# Changes to a minibinder against glutaredoxin

The target was glutaredoxin, with this sequence: MQPVEIYSSPLCGFCHAAKRLLKQKGVNFSEINVLAQPARKSEMLKRANGRHTVPQIFVGKTHVGGYDELSALERAGKLDALLGK

The starting design was a 93-residue helical minibinder: GIREIKRLIRDVERDFEDLLRLKREGDDERAFRRLKRRLRRTFDRLIRAYRRSRGRYRELADEREGEKRFVEFFDDEFLEDMRRFADAFLDFI

Structure prediction before any mutation:
């Protein structure tokens, strides 16, 4: 299974939804809390090709995007394959 | 509504950055304590704004995709986690 990382904020409902979906998939993920560590926003911006909003989800080397992109993969039945399940 | 929630999020983010700066600099204890108190109040306002939106948007399941997905995030777990984060962080710092 590919490592999963999520840049998130505790203030963000979309971040909560993304984490719920990943948990439903049985995925352990690393969370990077950009409210508590504002310096990690610059890291996110570089990795997310200029995107500055949370959440930003990475599966291995693949930048999935935010909740919209993650949920679209699930609706299309493609998320399990991306996760290596 | 959603506009109020977005404004409150920006307020919290700004105050968090200022609080971390004041803590790092360490030379204005009164401003630091005042900002902590303001930030606790802003967190309370944000949580209440989310709760109000939950009641309003619960019946809008098929209208606007963004608002529908936004509403599904308002469960008690999300709001309780936010409150716990705020309390733990502000007590620690």
């Amino acid at each position: 299974m590919q490592p999963v990382e999520i840049y998130s904020s505790p203030l963000c409902g979309f971040c909560h939804a993304a984490k719920r979906l990943l948990k439903q998939k049985g995925v352990n993920f690393s969370e990077i809390n950009v409210l508590a560590q504002p310096a990690r926003k610059s890291e996110m911006l570089k990795r997310a090709n200029g995107r500055h909003t949370v959440p930003q989800i990475f599966v291995g080397k693949t930048h999935v995007g935010g909740y919209d992109e993650l949920s679209a993969l699930e609706r299309a039945g493609k998320l399990d394959a991306l996760l290596g399940k | 509504g959603i506009r109020e929630i977005k404004r409150l999020i920006r307020d919290v983010e700004r105050d968090f950055e200022d609080l971390l700066r004041l803590k790092r600099e360490g030379d204005d204890e009164r401003a630091f304590r005042r900002l902590k108190r303001r930030l606790r109040r802003t967190f309370d306002r944000l949580i209440r704004a989310y709760r109000r939106s939950r009641g309003r948007y619960r019946e809008l399941a098929d209208e606007r995709e963004g608002e529908k997905r936004f509403v599904e995030f308002f469960d008690d777990e999300f709001l309780e986690d936010m409150r716990r984060f705020a309390d733990a962080f502000l007590d620690f710092i």

All structures and outcomes here were computed rather than measured, so every effect on binding is a prediction.

The starting binder surrounded target Leu11 with Ile9, Val12, Phe43, Leu46, Phe78 and Met82, while its Tyr50 hydrogen-bonded to that leucine's backbone. Binder Phe16, Leu20 and Phe85 covered a patch formed by target Pro10, Leu35 and Pro38, and binder Phe70 and Phe73 met target Phe14. Salt bridges joined binder Glu17, Arg69 and Asp75 to target Lys41, Asp68 and Arg20, respectively.

In each round, a script changed the best binder so far, called the reference, and the variant was compared with it. Changes were carried forward only when the variant became the new reference.

Round 1. Phe73→Gly removed a loop side chain that lay against target Phe14, Ala17 and Tyr67. The variant ranked about level with the reference and was not kept. Glycine only grazed target Gly13 and His16, suggesting that the ring contributed less than its contacts implied, or that added loop flexibility offset its loss.

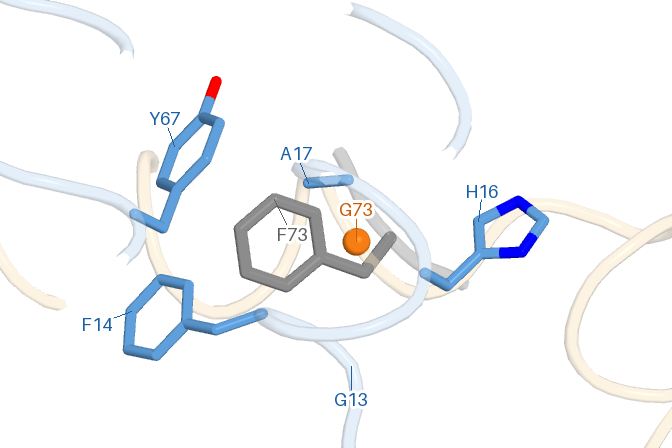
Phe73→Gly near target Phe14, Ala17 and Tyr67, with the old side chain in gray, the new residue in orange and target residues in blue. Dashes in these pictures mark polar contacts in a single prediction; some don't hold up in repeat predictions, and the text doesn't count them.

Round 2. Glu77→Asp + Phe78→His altered neighbors in helix 4. Both had touched target His16, and Phe78 also covered target Leu11, Cys12 and Gly13. This pair ranked lower. Asp77 had no lasting contact, His78 touched His16 and hydrogen-bonded to the backbone of target Pro10, and binder Phe74 reached Gly13. The new bond may have been poor compensation for lost nonpolar packing, although the shorter acid could also be responsible.

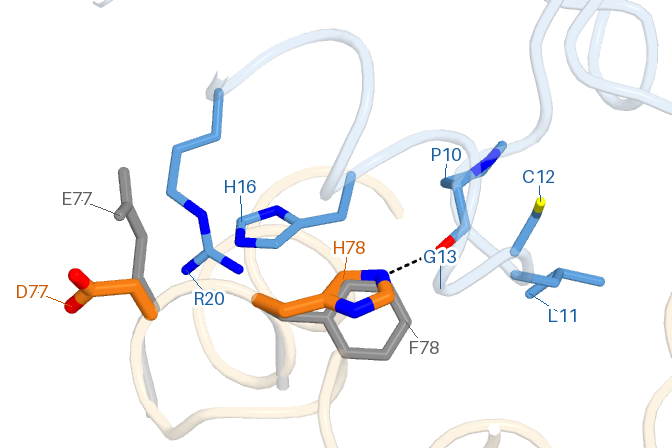
Glu77→Asp + Phe78→His beside target Pro10, Leu11, Cys12, Gly13 and His16.

Round 3. Val12→Ile + Met82→Leu exchanged side chains in helices 1 and 4 that rested on target Leu11. The ranking hardly moved, and the reference stayed. Both replacements still met Leu11, so its pocket seemed to tolerate modest changes in hydrophobic shape.

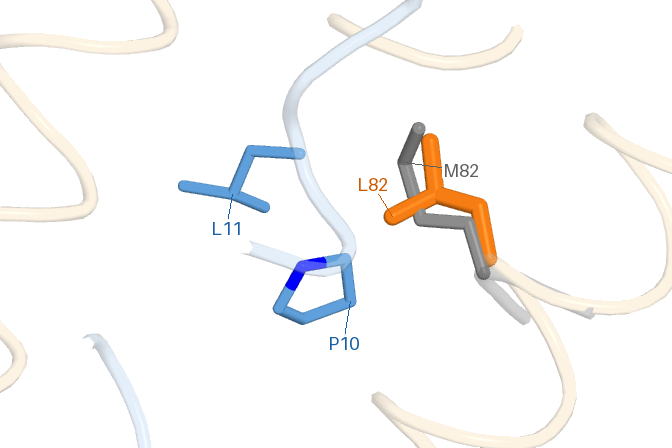
Met82→Leu with target Pro10 and Leu11.

Round 4. Glu13→Arg reversed the charge of a helix 1 residue that lightly touched target Leu11, Leu35 and Lys41. The design ranked far lower and could not be placed reliably on the target. Repulsion from Lys41 or crowding by the longer side chain may explain why so slight a contact was so sensitive.

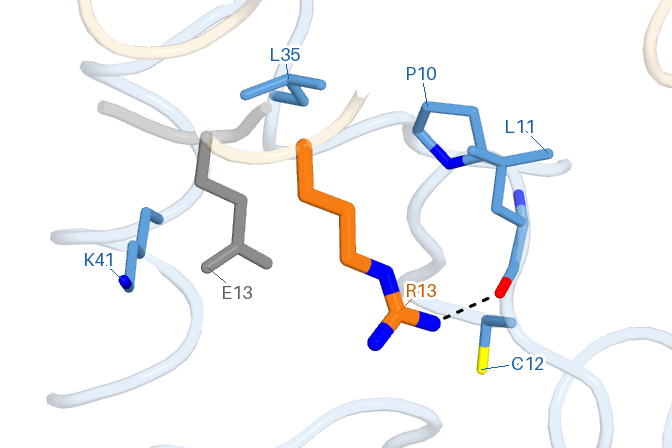
Glu13→Arg near target Leu11, Leu35 and Lys41.

Round 5. Leu46→Tyr + Asp75→Ser changed a helix 2 contact with target Leu11 and a loop acid that hydrogen-bonded to target His16 and paired with target Arg20. The result ranked far lower, with no dependable binding arrangement. Tyrosine might have crowded the pocket, and serine cannot form a salt bridge, but their effects were not separated.

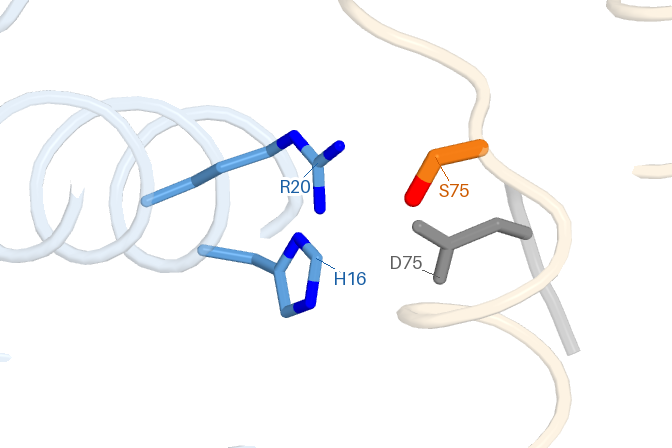
Asp75→Ser with target His16 and Arg20.

Round 6. Arg69→Val + Met82→Trp replaced a helix 3 arginine, which paired with target Asp68 but sat near the like-charged target Arg75, and the methionine against target Leu11. This variant ranked far lower, and its position on the target was uncertain. Any relief from repulsion was presumably outweighed by the missing salt bridge, tryptophan's bulk, or both.

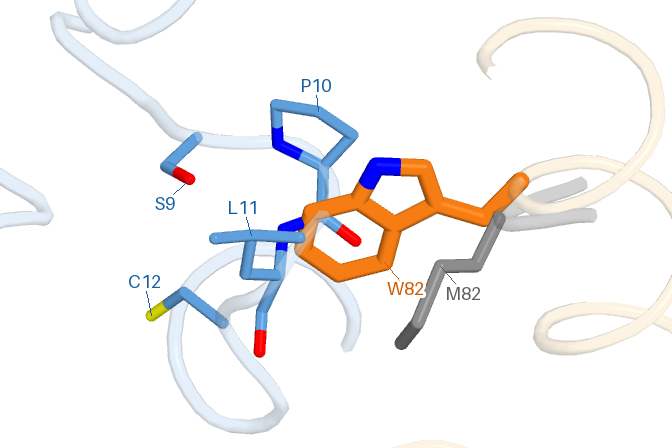
Met82→Trp near target Pro10, Leu11 and Cys12, with the variant laid onto the earlier design's pose.

Round 7. Leu20→Phe + Glu72→Gln changed a helix 1 residue resting on target Pro38 and a helix 3 residue brushing target Tyr67. The design ranked higher and became the reference, carrying both changes forward. Phe20 covered target Ala36 as well as Pro38, while Gln72 only skimmed target Arg20. Binder Phe89 also gained contact with Ala36, and binder Arg69 no longer sat close to target Arg75. Broader nonpolar coverage was a plausible cause, though this round alone could not credit either change.

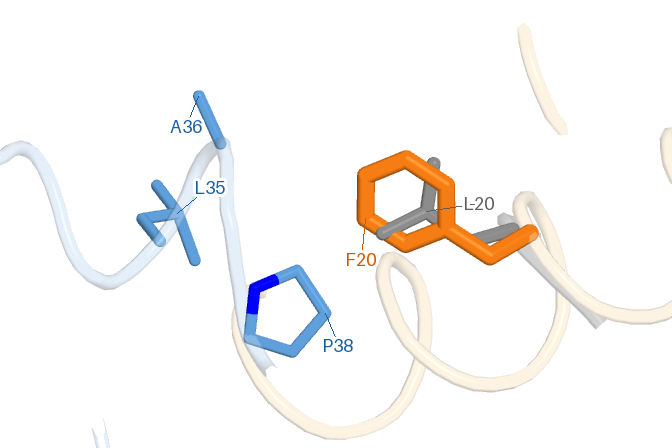
Leu20→Phe beside target Leu35, Ala36 and Pro38.

Round 8. Glu13→Asp + Phe78→Val shortened an acid at the edge of target Leu11 and Leu35 and replaced the ring spanning target Leu11, Cys12, Gly13 and His16. The pair ranked far lower, and no trustworthy placement emerged. Valine probably could not fill the ring's space, but position 13 had already proved sensitive and may have contributed.

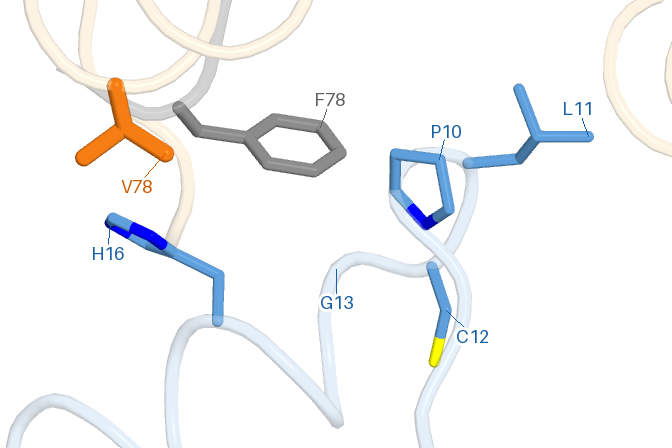
Phe78→Val near target Leu11, Cys12, Gly13 and His16, with the variant superimposed on the earlier design's pose.

Round 9. Phe73→Gly was applied to the updated reference, where the ring touched target Gly13, Phe14, Ala17 and Tyr67. It ranked about the same and was not adopted. Only faint contacts with target Gly13 and His16 remained, again suggesting that the ring was dispensable.

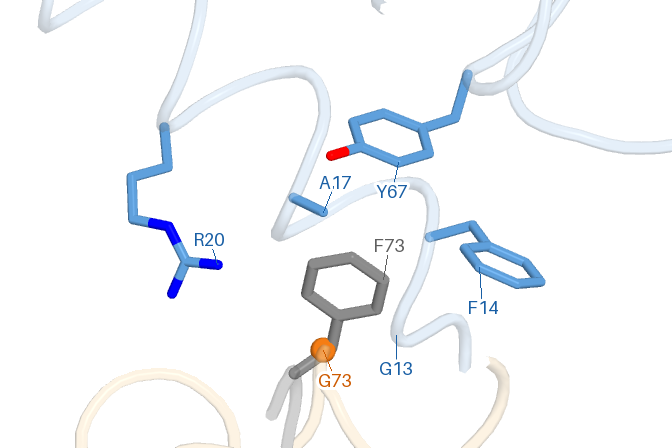
Phe73→Gly with target Gly13, Phe14, Ala17 and Tyr67.

Round 10. Asp81→Asn neutralized a helix 4 residue that had no persistent contact with the target. The ranking was essentially unchanged, so the reference stood. Asparagine made no lasting contact either, and the charge here appeared to matter little.

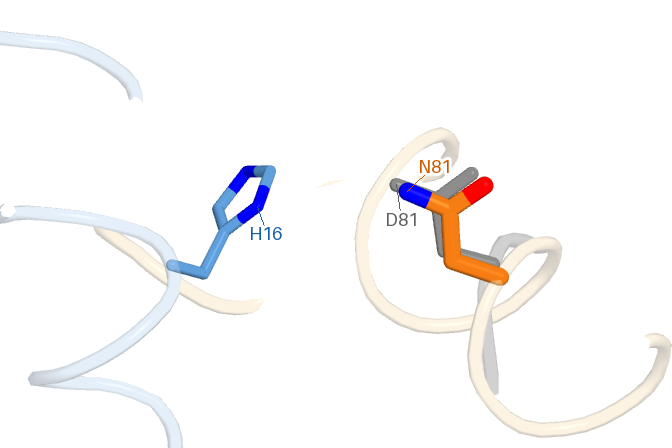
Asp81→Asn shown with target His16.

Round 11. Phe20→Val put a small, branched side chain in place of the ring over target Ala36 and Pro38. The variant ranked far lower. Valine scarcely reached either residue, which suggested that this position needed enough length and surface to cover the target loop.

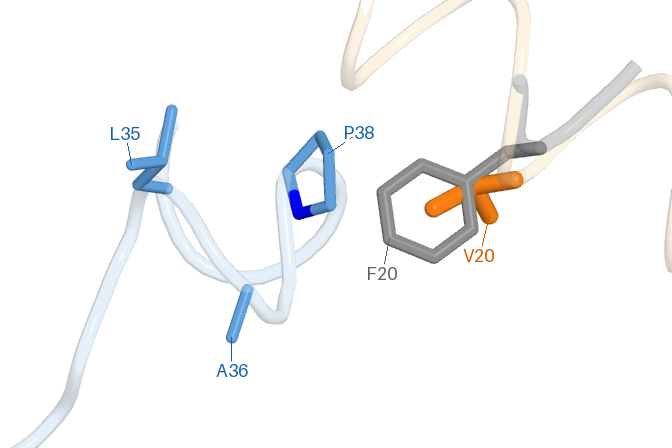
Phe20→Val beside target Leu35, Ala36 and Pro38.

Round 12. Glu77→Thr replaced the helix 4 acid lying against target His16. It ranked lower, although threonine still touched His16. The contacts did not explain the drop; the loss of negative charge or threonine's weaker preference for helices might have played a part.

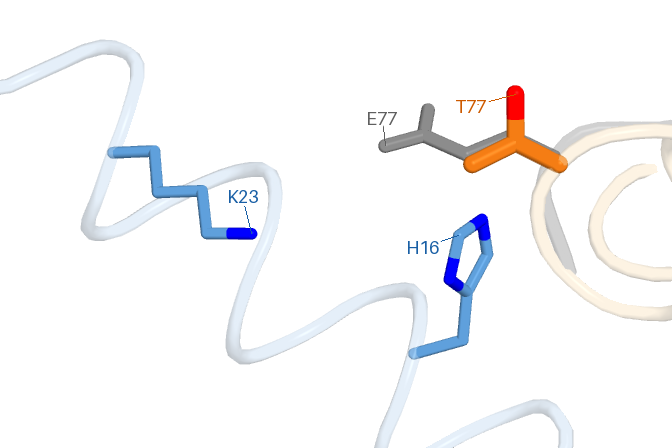
Glu77→Thr with target His16 and Lys23.

Round 13. Phe20→Tyr added a hydroxyl to the ring covering target Ala36 and Pro38. This design ranked lower than the reference. Tyr20 stayed against Pro38 but traded its packing on Ala36 for a hydrogen bond to that residue's backbone, while binder Val12 gained contact with target Leu35. The bond may not have repaid the cost of taking the hydroxyl out of water.

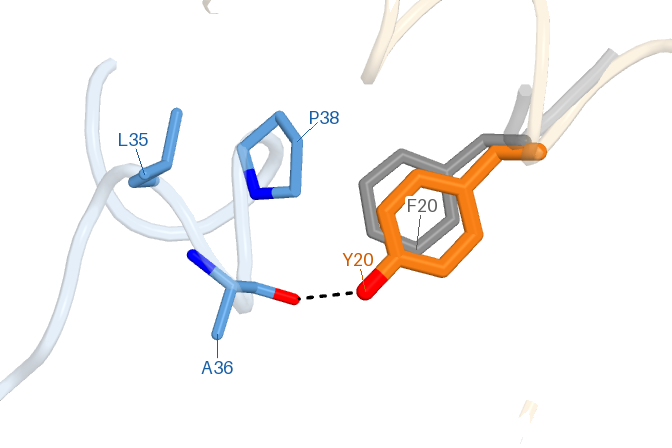
Phe20→Tyr beside target Leu35, Ala36 and Pro38.

Round 14. Asp75→His + Phe85→Met replaced the loop partner of target His16 and Arg20 and a helix 4 ring lying on target Pro10, Leu35 and Ala36. The combination ranked far lower, and the binder sat differently on the target. His75 held no stable contact, while Met85 merely brushed target Phe14. Either original residue, or both, may have helped set the binder's orientation.

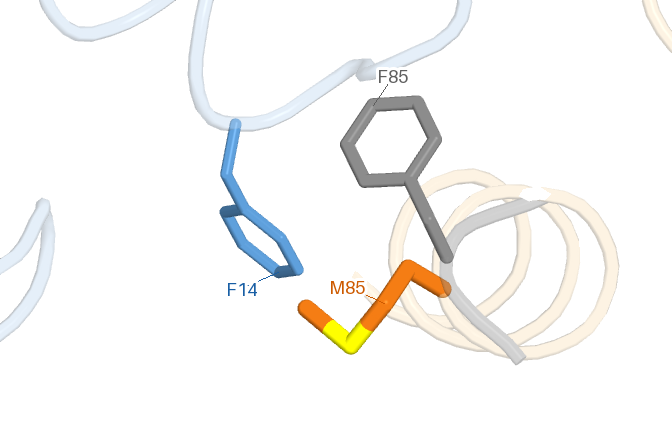
Phe85→Met near target Phe14, with the old binder laid onto the new pose.

Round 15. Tyr50→Met exchanged the helix 2 residue that hydrogen-bonded to the backbone of target Leu11. The variant ranked higher and took over as the reference. Met50 itself only grazed Leu11, but elsewhere binder Arg69 settled against target Phe14, binder Phe74 met target Gly13, and binder Glu77 formed a salt bridge with target Arg20. The slimmer, more flexible side chain may have let the binder seat better against this target helix.

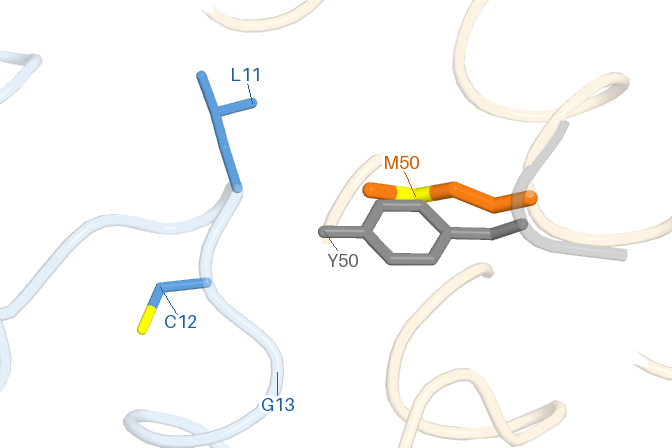
Tyr50→Met with target Leu11, Cys12 and Gly13.

Round 16. Phe20→Leu + Phe73→Gly removed one ring from target Ala36 and Pro38 and another from target Gly13, Phe14, Ala17 and Tyr67. Together they ranked lower. Leu20 retained only Pro38, and Gly73 lightly touched target Gly13 and His16, although binder Glu17 gained Pro38 and binder Phe78 reached target Pro10. Since Phe73→Gly had been neutral before, reduced coverage at position 20 was the likelier cause.

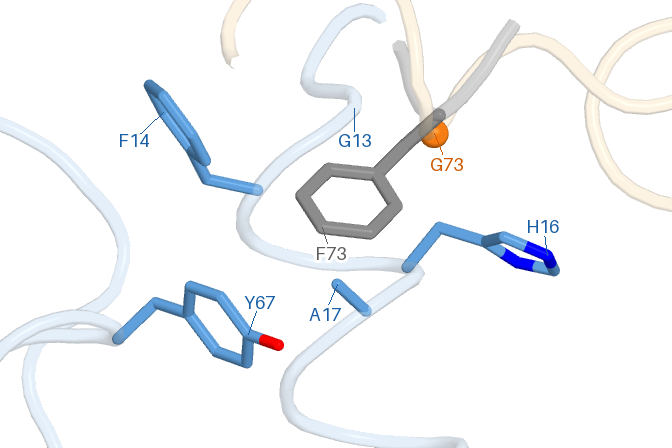
Phe73→Gly near target Gly13, Phe14, Ala17 and Tyr67.

Round 17. Glu29→Arg + Phe73→Gly reversed a helix 2 charge with no regular target contact and removed the ring from target Gly13, Phe14, Ala17 and Tyr67. The design ranked roughly even with the reference, which was retained. Arg29 found no steady partner, Gly73 skimmed target Gly13 and His16, and binder Phe78 picked up target Pro10. This charge reversal was probably tolerated because it lay outside the interface.

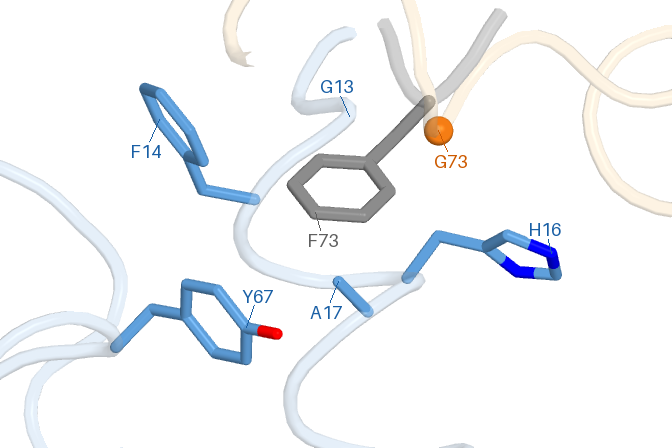
Phe73→Gly shown with target Gly13, Phe14, His16 and Tyr67.

Round 18. Leu46→Lys + Glu77→Gln changed a leucine now only lightly touching target Leu11 and the acid that met target His16 and paired with target Arg20. The variant ranked far lower, with no convincing fit to the target. A charge beside the hydrophobic pocket and the loss of a salt bridge were both plausible causes.

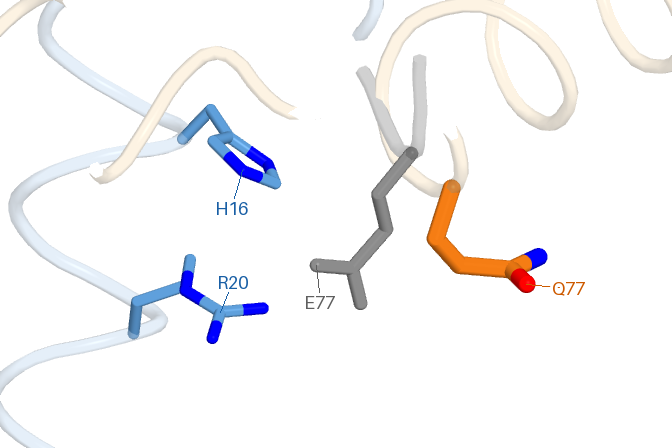
Glu77→Gln with target His16 and Arg20.

Round 19. Phe73→Gln placed an amide where the ring had covered target Gly13, Phe14, Ala17 and Tyr67. It ranked lower. Gln73 lay against Gly13 and Phe14 and hydrogen-bonded to their backbones, but binder Phe74 lost Gly13 and binder Asp75 lost its hydrogen bond to target His16. Because glycine was tolerated here, disturbance of the neighboring loop residues was a likelier explanation than the missing ring.

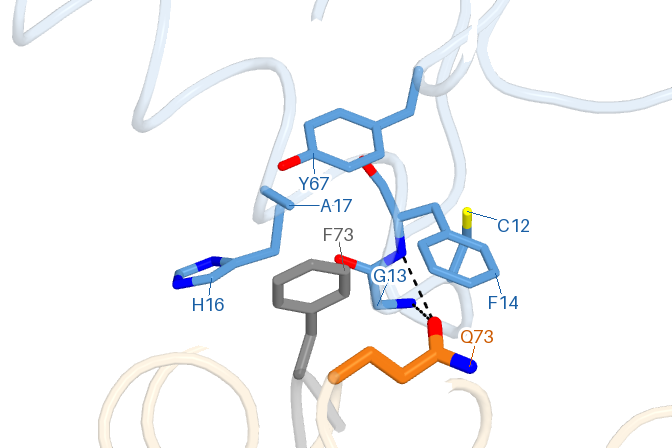
Phe73→Gln near target Gly13, Phe14, His16 and Tyr67.

The best design overall came from round 15 and carried Leu20→Phe + Tyr50→Met + Glu72→Gln. It ranked far higher than the starting design, and its interface was predicted with confidence.

Its sequence was: GIREIKRLIRDVERDFEDLFRLKREGDDERAFRRLKRRLRRTFDRLIRAMRRSRGRYRELADEREGEKRFVQFFDDEFLEDMRRFADAFLDFI

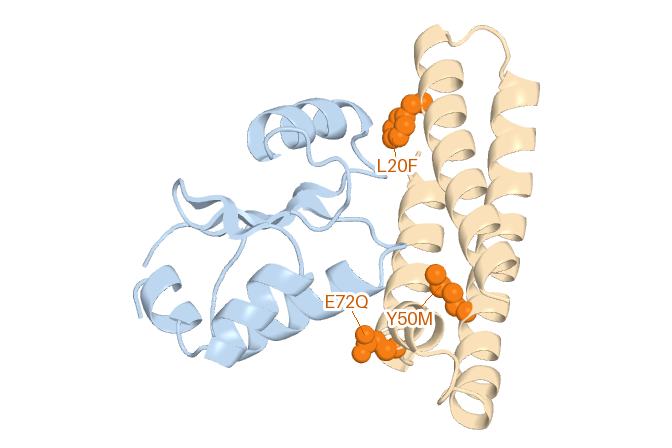
The final complex, with the target in pale blue, the binder in pale orange and side chains that differ from the start as orange spheres.

Against this target, the predictions favor a hydrophobic pocket around target Leu11, formed by binder Ile9, Val12, Phe43, Phe78 and Met82. Similar aliphatic residues were tolerated at binder positions 12 and 82, and flexible methionine was preferred to tyrosine at 50. They also favor nonpolar coverage of target Leu35, Ala36 and Pro38 by binder Phe16, Phe20, Phe85 and Phe89. Position 20 gave the clearest preference, with phenylalanine ahead of valine, tyrosine and probably leucine.

Beside target His16 and Arg20, the predictions favor keeping binder Asp75 and Glu77, though only Glu77 was changed alone. Binder Arg69 supplied a complementary charge for target Asp68, while binder position 73 accepted phenylalanine or glycine.

The predictions argue against arginine at binder position 13, glutamine at 73 and threonine at 77. Paired changes also cautioned, less directly, against bulky or charged residues around target Leu11 and against replacing the binder's phenylalanines at 78 and 85. Overall they favor well-fitted nonpolar packing flanked by complementary charges over added hydrogen bonds to the target's backbone.